# Design review: a minibinder for a Paracoccaceae 3'-5' exonuclease

This site on the 3'-5' exonuclease from a Paracoccaceae bacterium is largely polar, with a few hydrophobic side chains scattered among amides, hydroxyls, histidines and charges. A binder has to displace water from these groups and offer them suitable partners in return.

Target sequence: MTLTFNALDIETANQYPESICQIGIAHFYNGSIIDTWSTLVNPKTTFHYQNIRVHGIRPEMVLGEPDFMEIQEELQQRLDGTIIVSHTSFDQGVMNRAADFYGIPRLNATWLDSCKIARKVWHSDRQGESFGLKSLADWLGINFKHHDALEDAITAGKITLLASQHSGMNLDQLK

Starting binder, 63 residues: SKKEIVDYYVSQFKKQVKKFNDTGSDKAMYKARRLGFLIADNGNPEQKKIYQKVIKKYDFDPF

Modelled complex:
């Protein structure tokens, strides 16, 4: 199954990585999105003003939403034993820190970083340019609503597909 | 002084964002994010303006 993975993005409420307040997942199967899932998460902690400015999620929006423990079985069902793509390693770090914080097992998955993948494939095409999600999306002609977890996840997944297609490398070679 | 401390944070933020952009260093990325919160909480308008220019130049996600 070439180009099969789960693209993932998270938003955090504050400076502590375990303060997840939104998760988005897009399941890519053989280069096509076949399922999407997203949820707001109650981080049970305060929101930093700068985080709110970036993603628009306010404390009142999460009051009725599940906490991380309440969604962890859904996350395991979707992600354990799979390849996960995120843009930078930040998302892996936050997911691991959240699992540790709640005393549950870390996901057993293979993590790929679409930022590193893009750098590997396009460094010579983008000398001096950013490999940030928005900069890459603009360069590749991908339109999206930046700072929405599902939209960002889909975009990271599309960047990974385009990098594979451009280079002729499969996911193992892009790792 | 507070100004001097935050000037140091801004200087280190620039260094770490550039290092992350040039190398993909995870350590640099985490340091830059941490410094970003320190600048946001403690910086004056001029220091925050420099910080915002760095974010824009590198399309860095600090939050």
């Amino acid at each position: 199954m070439t180009l099969t993975f789960n693209a993932l993005d998270i938003e955090t409420a504050n400076q502590y990585p375990e303060s997840i307040c939104q998760i988005g997942i897009a399941h890519f199967y053989n280069g096509s999105i076949i399922d999407t899932w997203s949820t707001l998460v109650n981080p049970k902690t305060t929101f930093h003003y700068q985080n709110i400015r970036v993603h628009g999620i306010r404390p009142e929006m999460v009051l009725g939403e599940p906490d991380f423990m309440e969604i962890q079985e859904e996350l395991q069902q979707r992600l354990d034993g799979t390849i996960i793509v995120s843009h930078t390693s930040f998302d892996q770090g936050v997911m691991n820190r959240a699992a540790d914080f709640y005393g549950i097992p870390r996901l057993n998955a293979t993590w790929l970083d679409s930022c590193k993948i893009a750098r590997k494939v396009w460094h010579s095409d983008r000398q001096g340019e950013s490999f940030g999600l928005k900069s890459l999306a603009d360069w590749l002609g991908i339109n999206f609503k930046h700072h929405d977890a599902l939209e960002d996840a889909i975009t990271a997944g599309k960047i990974t597909l385009l990098a594979s297609q451009h280079s002729g490398m499969n996911l193992d070679q892009l790792k | 002084s507070k100004k001097e401390i935050v000037d140091y944070y801004v200087s280190q933020f620039k260094k770490q964002v550039k290092k992350f952009n040039d190398t993909g260093s995870d350590k640099a990325m985490y340091k830059a994010r941490r410094l970003g919160f320190l600048i946001a909480d403690n910086g004056n308008p001029e220091q925050k303006k420099i910080y915002q220019k760095v974010i824009k130049k590198y399309d860095f996600d600090p939050f």

All structures and binding changes here are computed predictions, not experimental observations. Each design edits the parent, meaning the best binder so far, and replaces it only if predicted to bind better.

1. The binder is modified through Ala40Asn, and its predicted affinity holds steady. In helix 2, alanine only grazes target Gln50, whereas asparagine rests against it and forms a hydrogen bond. The new bond may simply repay the cost of taking both amides out of water.

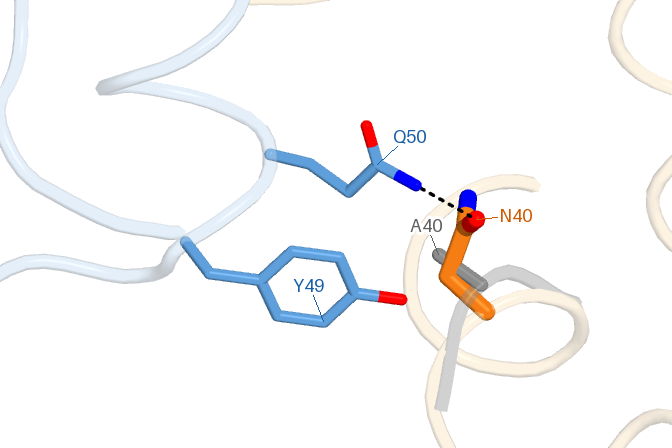
Ala40Asn, with the old side chain in gray, the new one in orange, and target Tyr49 and Gln50 in blue. Throughout, dashed lines are the polar contacts of just the one model drawn; the description keeps to bonds found in a majority of the models.

2. Built into the parent, Tyr58Glu + Asp59Val loosens predicted binding. Binder position 58 keeps its backbone hydrogen bond to target Ser130. In the adjoining binder loop, valine still touches target Lys134 and Ser135 but loses aspartate's hydrogen bonds to their backbone and the serine hydroxyl. That loss is the likely cause, although the edits are not separated and helix 2 contacts also shift.

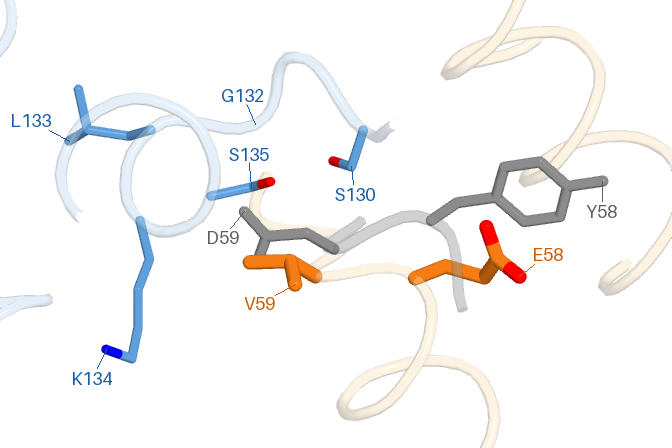
Tyr58Glu + Asp59Val beside target Ser130, Lys134 and Ser135.

3. Tyr30Glu is predicted to be affinity-neutral. The helix 2 tyrosine lies against target Phe90 and hydrogen-bonds to the Ser89 backbone, while glutamate finds no lasting partner. A new contact between binder Met29 and target Thr88 may offset the loss.

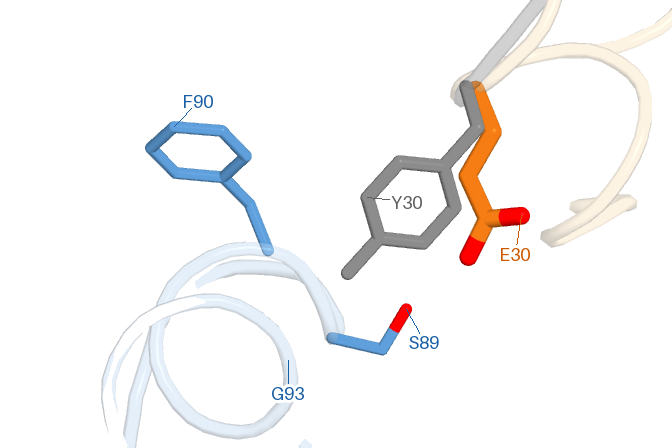
Tyr30Glu near target Ser89, Phe90 and Gly93.

4. Set against the parent, Phe37Ser is indistinguishable in computed binding. The helix 2 ring contacts target Asn14, Gln15, His48 and Asn51, but serine merely brushes Gln15, and binder Asp41 loses its bond to His48. The contacts do not explain why this costs so little.

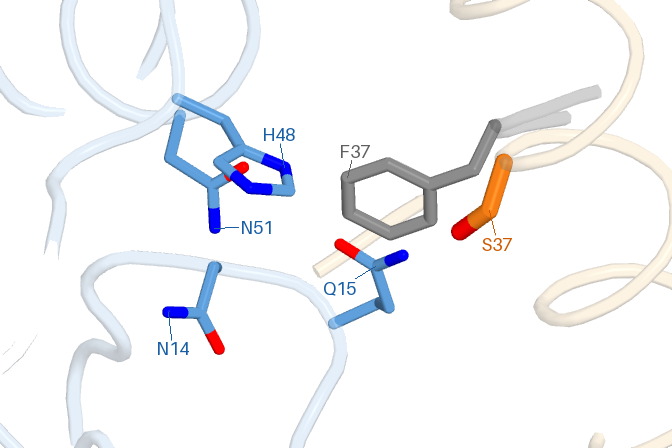
Phe37Ser with target Asn14, Gln15, His48 and Asn51.

5. Arg33Met + Asp61Glu is predicted to leave binding about unchanged. In helix 2, methionine leans on target Phe90 as arginine does, suggesting that this contact needs no charge. The longer loop glutamate reaches target His147 for a hydrogen bond, but with other contacts gained and lost, the pair brings no net benefit.

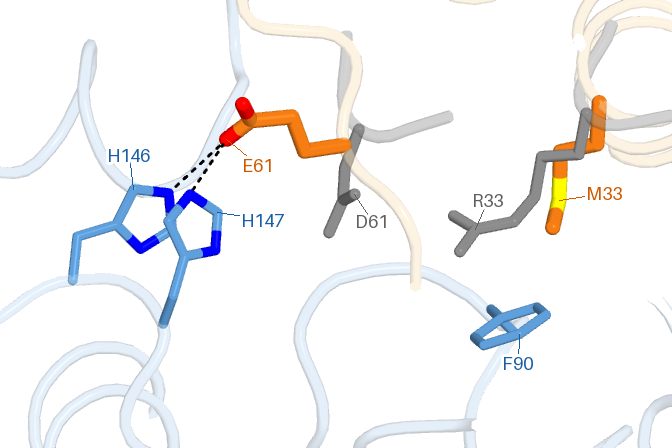
Arg33Met + Asp61Glu with target Phe90, His146 and His147.

6. With Tyr58Asn, the binder is expected to hold the target about as tightly. This helix 3 position bonds to target Ser130 through its own backbone before and after, which probably explains why the ring is dispensable.

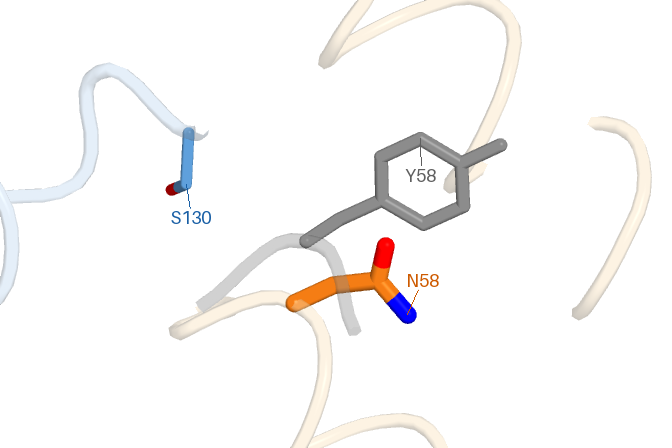
Tyr58Asn beside target Ser130.

7. The binder takes Asp41Glu, and its modelled affinity stays level. Lengthening this helix 2 acid removes its hydrogen bond to target His48, and binder Phe37 loses contact with target Asn14 and Asn51. These interactions seem to contribute little in this parent.

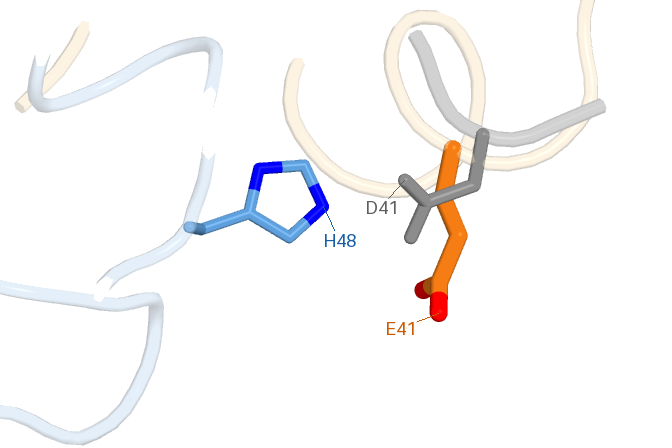
Asp41Glu beside target His48.

8. Introduced into the parent, Ala40Ile preserves predicted binding. Isoleucine extends alanine's faint contact to cover target Tyr49 and Gln50, while binder Phe37 loses touch with target Asn51. The packing gained may cancel the packing lost.

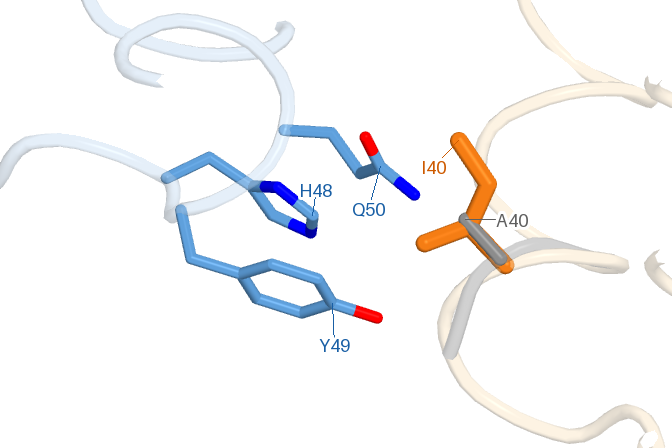
Ala40Ile near target His48, Tyr49 and Gln50.

9. Tyr9Phe + Phe37Tyr is predicted to be affinity-enhancing, and both edits are carried forward. Position 9, in helix 1, has no stable target contact with either ring. Binder Tyr37 keeps phenylalanine's contacts with target Asn14, Gln15, His48 and Asn51 and adds a hydrogen bond to Asn51. A hydroxyl suits this amide-rich patch and plausibly explains the gain, though Tyr9Phe could contribute indirectly.

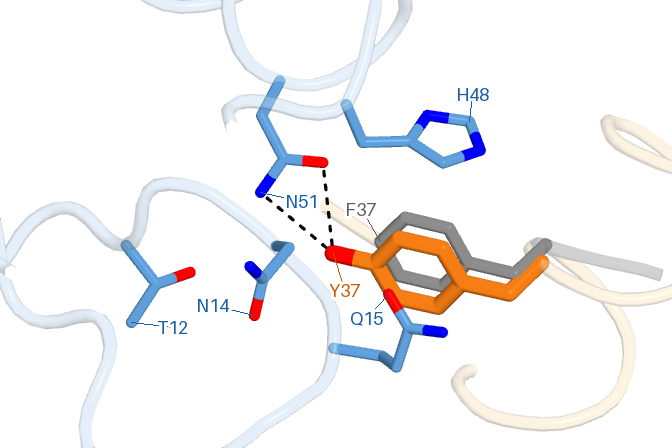
Phe37Tyr with target Asn14, Gln15, His48 and Asn51.

10. Compared with the new parent, Ala40Gln is inferior in computed binding. In this parent, the backbone of Ala40 hydrogen-bonds to target Tyr49. Glutamine gives up that bond and lies against target Gln50, perhaps shielding its amide from water without finding it a partner.

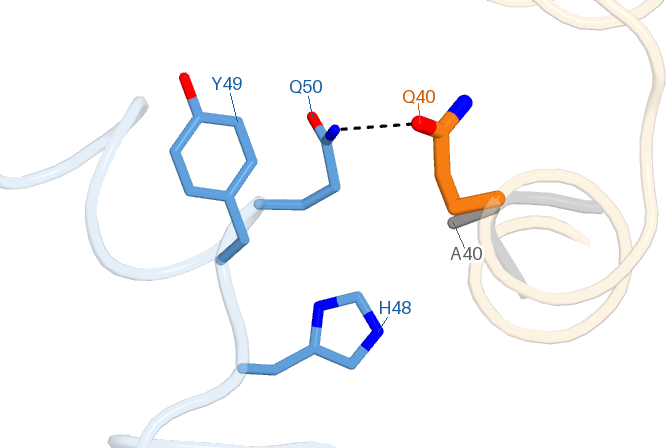
Ala40Gln near target His48, Tyr49 and Gln50.

11. Tyr30Phe is predicted to make a poorer binder. The ring stays on target Phe90, but the hydrogen bond to the Ser89 backbone goes with the hydroxyl. That is at most a partial explanation, since Tyr30Glu loses the same bond without penalty in the earlier parent.

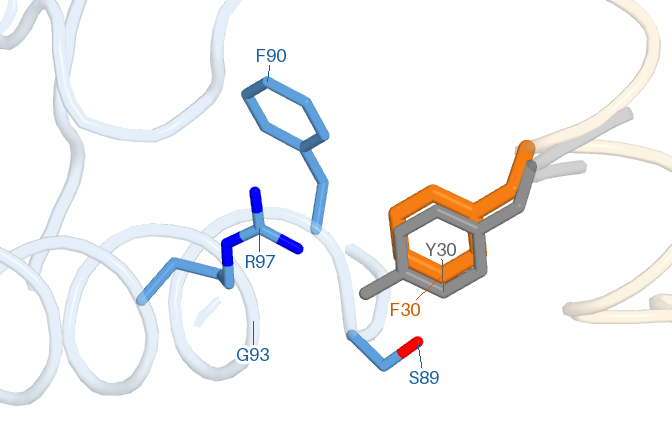
Tyr30Phe near target Ser89, Phe90, Gly93 and Arg97.

12. With Asp59Asn, the binder is expected to hold the target far less tightly. Aspartate sits against target Gly132 and Ser135, bonding to the Lys134 and Ser135 backbone and the serine hydroxyl. Asparagine only touches Ser135. The two are nearly the same size, so this spot probably needs a carboxylate, whose charged oxygens readily accept hydrogen bonds from backbone NH groups.

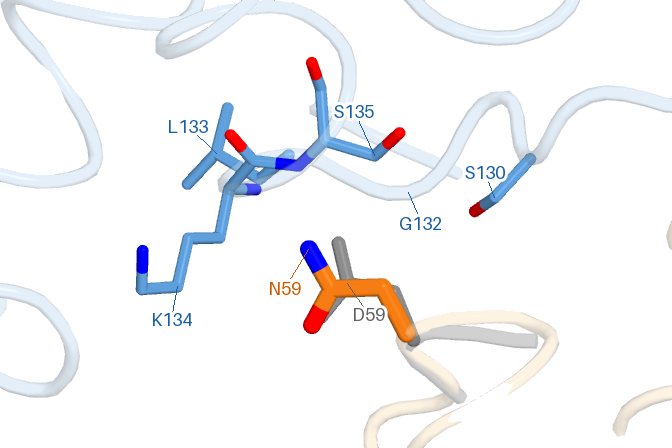
Asp59Asn beside target Gly132, Leu133, Lys134 and Ser135.

13. The binder is altered by Tyr37His, and its predicted affinity falls. The smaller ring retains only target Gln15, losing Asn14, His48 and the hydrogen bond to Asn51. Since phenylalanine and serine fare alike earlier, tyrosine's advantage seems to lie in the reach of its hydroxyl more than in bulk.

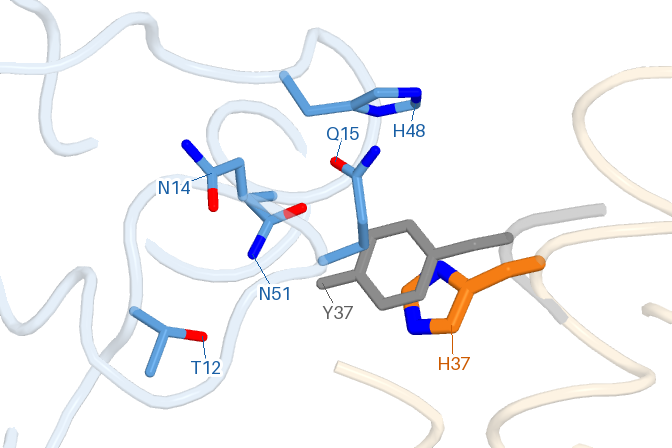
Tyr37His with target Asn14, Gln15, His48 and Asn51.

14. Placed in the parent, Tyr51Arg maintains modelled binding. The helix 3 tyrosine skims target Gln50, while arginine brings a positive charge near target Arg53. Water may screen the repulsion between these flexible side chains.

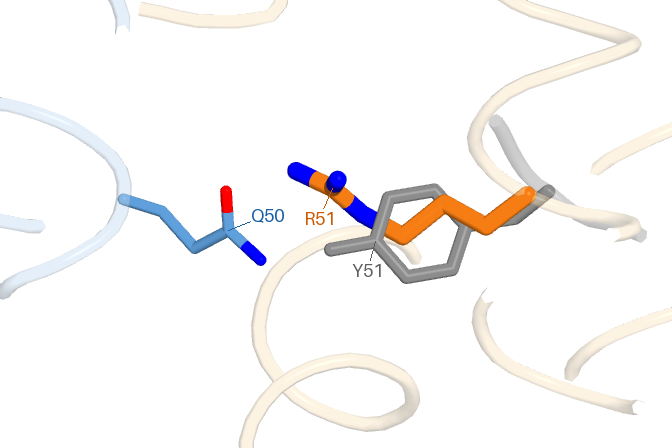
Tyr51Arg beside target Gln50.

15. The prediction for Ala40Leu is affinity-neutral. Leucine trades the backbone bond to target Tyr49 for packing against His48 and Gln50, and binder Tyr37 gains a bond to the target Gln15 backbone. These gains may supply the compensation that glutamine lacks here.

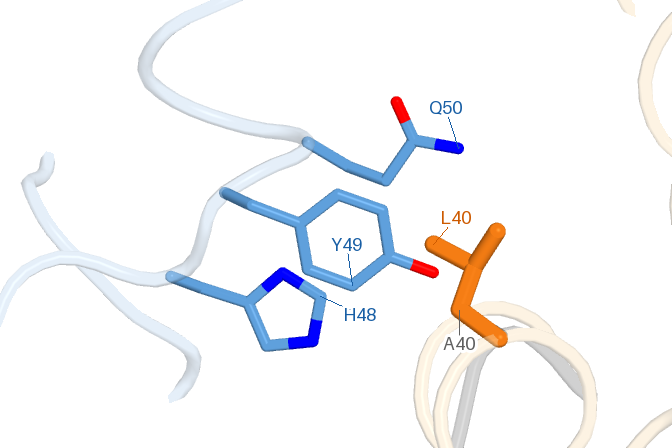
Ala40Leu near target His48, Tyr49 and Gln50.

16. Set against the parent, Gln52Glu is superior in computed binding and is carried forward. Both helix 3 side chains graze target Gln50, but glutamate also approaches Arg53, and binder Asp61 settles against target Val54. Charge attraction, which needs no close packing, is a plausible cause.

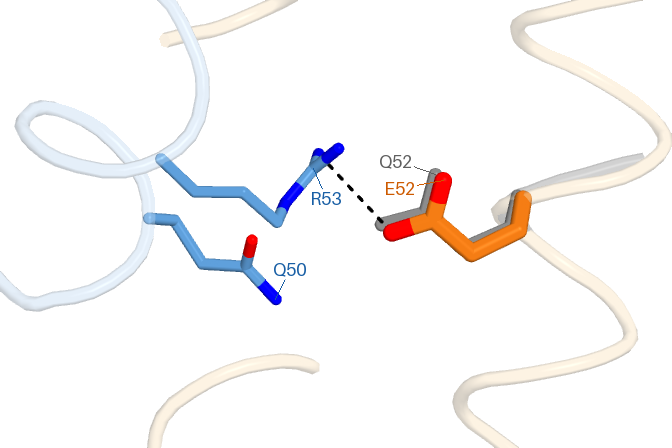
Gln52Glu near target Gln50 and Arg53.

17. Phe20Asn + Asp26Ala is predicted to make a far poorer binder. In helix 1, position 20 loses its backbone hydrogen bond to target Arg119. In helix 2, alanine removes a hydrogen bond to target Ser89 and a salt bridge to Lys116. Binder Asp61 also leaves target Val54. These losses apparently outweigh any relief from removing an acid near target Asp113, but neither edit can be blamed alone.

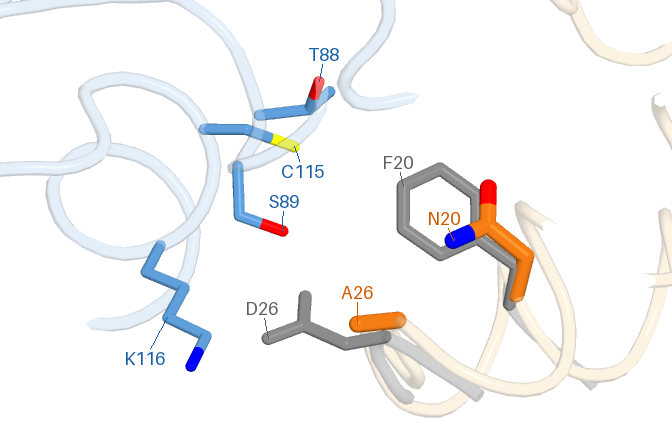
Phe20Asn + Asp26Ala with target Thr88, Ser89, Cys115 and Lys116.

18. With Asp59Arg, binding is expected to be far weaker. Arginine touches target Ser135 and forms a salt bridge with Asp138, but forfeits aspartate's hydrogen bonds to Lys134 and Ser135. Binder Asp61 again leaves target Val54. As with asparagine, the missing carboxylate is the likely problem.

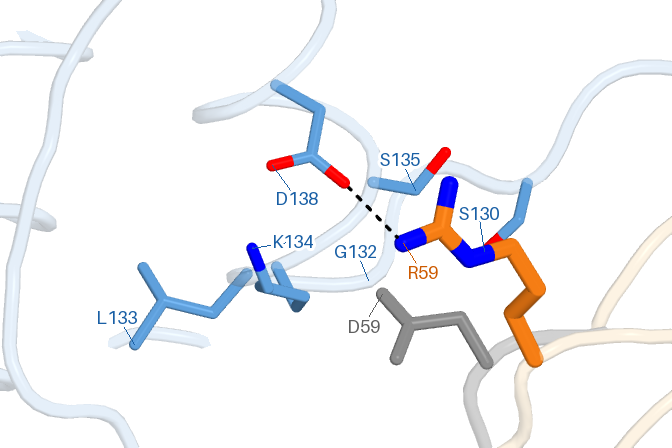
Asp59Arg beside target Gly132, Lys134, Ser135 and Asp138.

19. The binder is modified through Tyr51Leu, and its predicted affinity rises, so the edit is kept. In this parent tyrosine hydrogen-bonds to target Gln50, whereas leucine makes no persistent target contact. Its own contacts do not explain the gain, though leucine may favor the helix or help position neighboring binder Glu52.

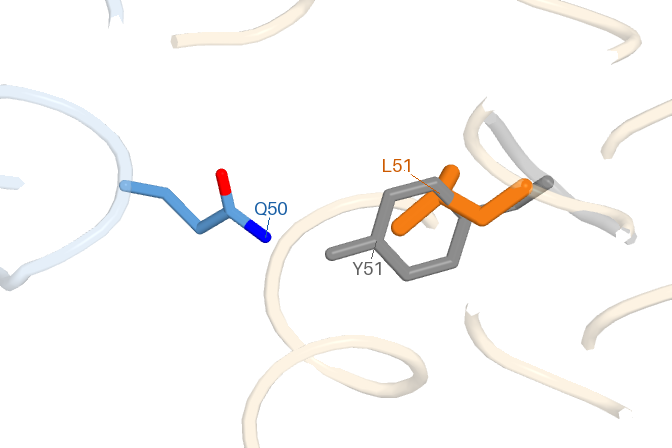
Tyr51Leu beside target Gln50.

The best design overall carries Tyr9Phe + Phe37Tyr + Tyr51Leu + Gln52Glu. It is predicted to bind far better than the start, with a confidently modelled interface.

Final sequence: SKKEIVDYFVSQFKKQVKKFNDTGSDKAMYKARRLGYLIADNGNPEQKKILEKVIKKYDFDPF

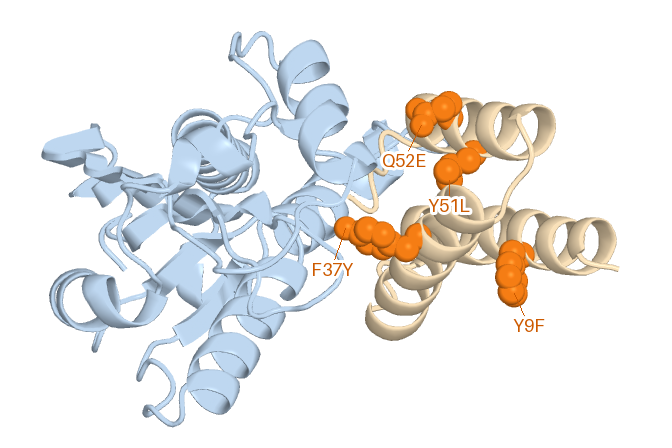
The final complex, with the target in pale blue, the binder in pale orange and the side chains that differ from the start as orange spheres.

The predictions most clearly favor aspartate at binder position 59, which in the final model bonds to the backbone of target Leu133, Lys134 and Ser135 and to the serine hydroxyl. They also favor tyrosine at 37, reaching target Asn51, and glutamate at 52, which now forms a salt bridge with target Arg53. Binder Phe20 and Asp26, facing target Arg119 and Lys116, are best kept together, since their roles remain unseparated. Binder Met29, Tyr30 and Arg33 cover target Phe90, and tyrosine is preferred to phenylalanine at 30, although its hydrogen bond is absent from the final model. Leucine is favored at 51, alanine suffices at 40, and position 58 appears to work through its backbone.

The predictions argue against replacing the binder's acid at 59, even with its amide, and against histidine at 37 or glutamine at 40. Added contacts alone often bring nothing: what this target appears to reward is an acid or hydroxyl placed where a complementary group can meet it.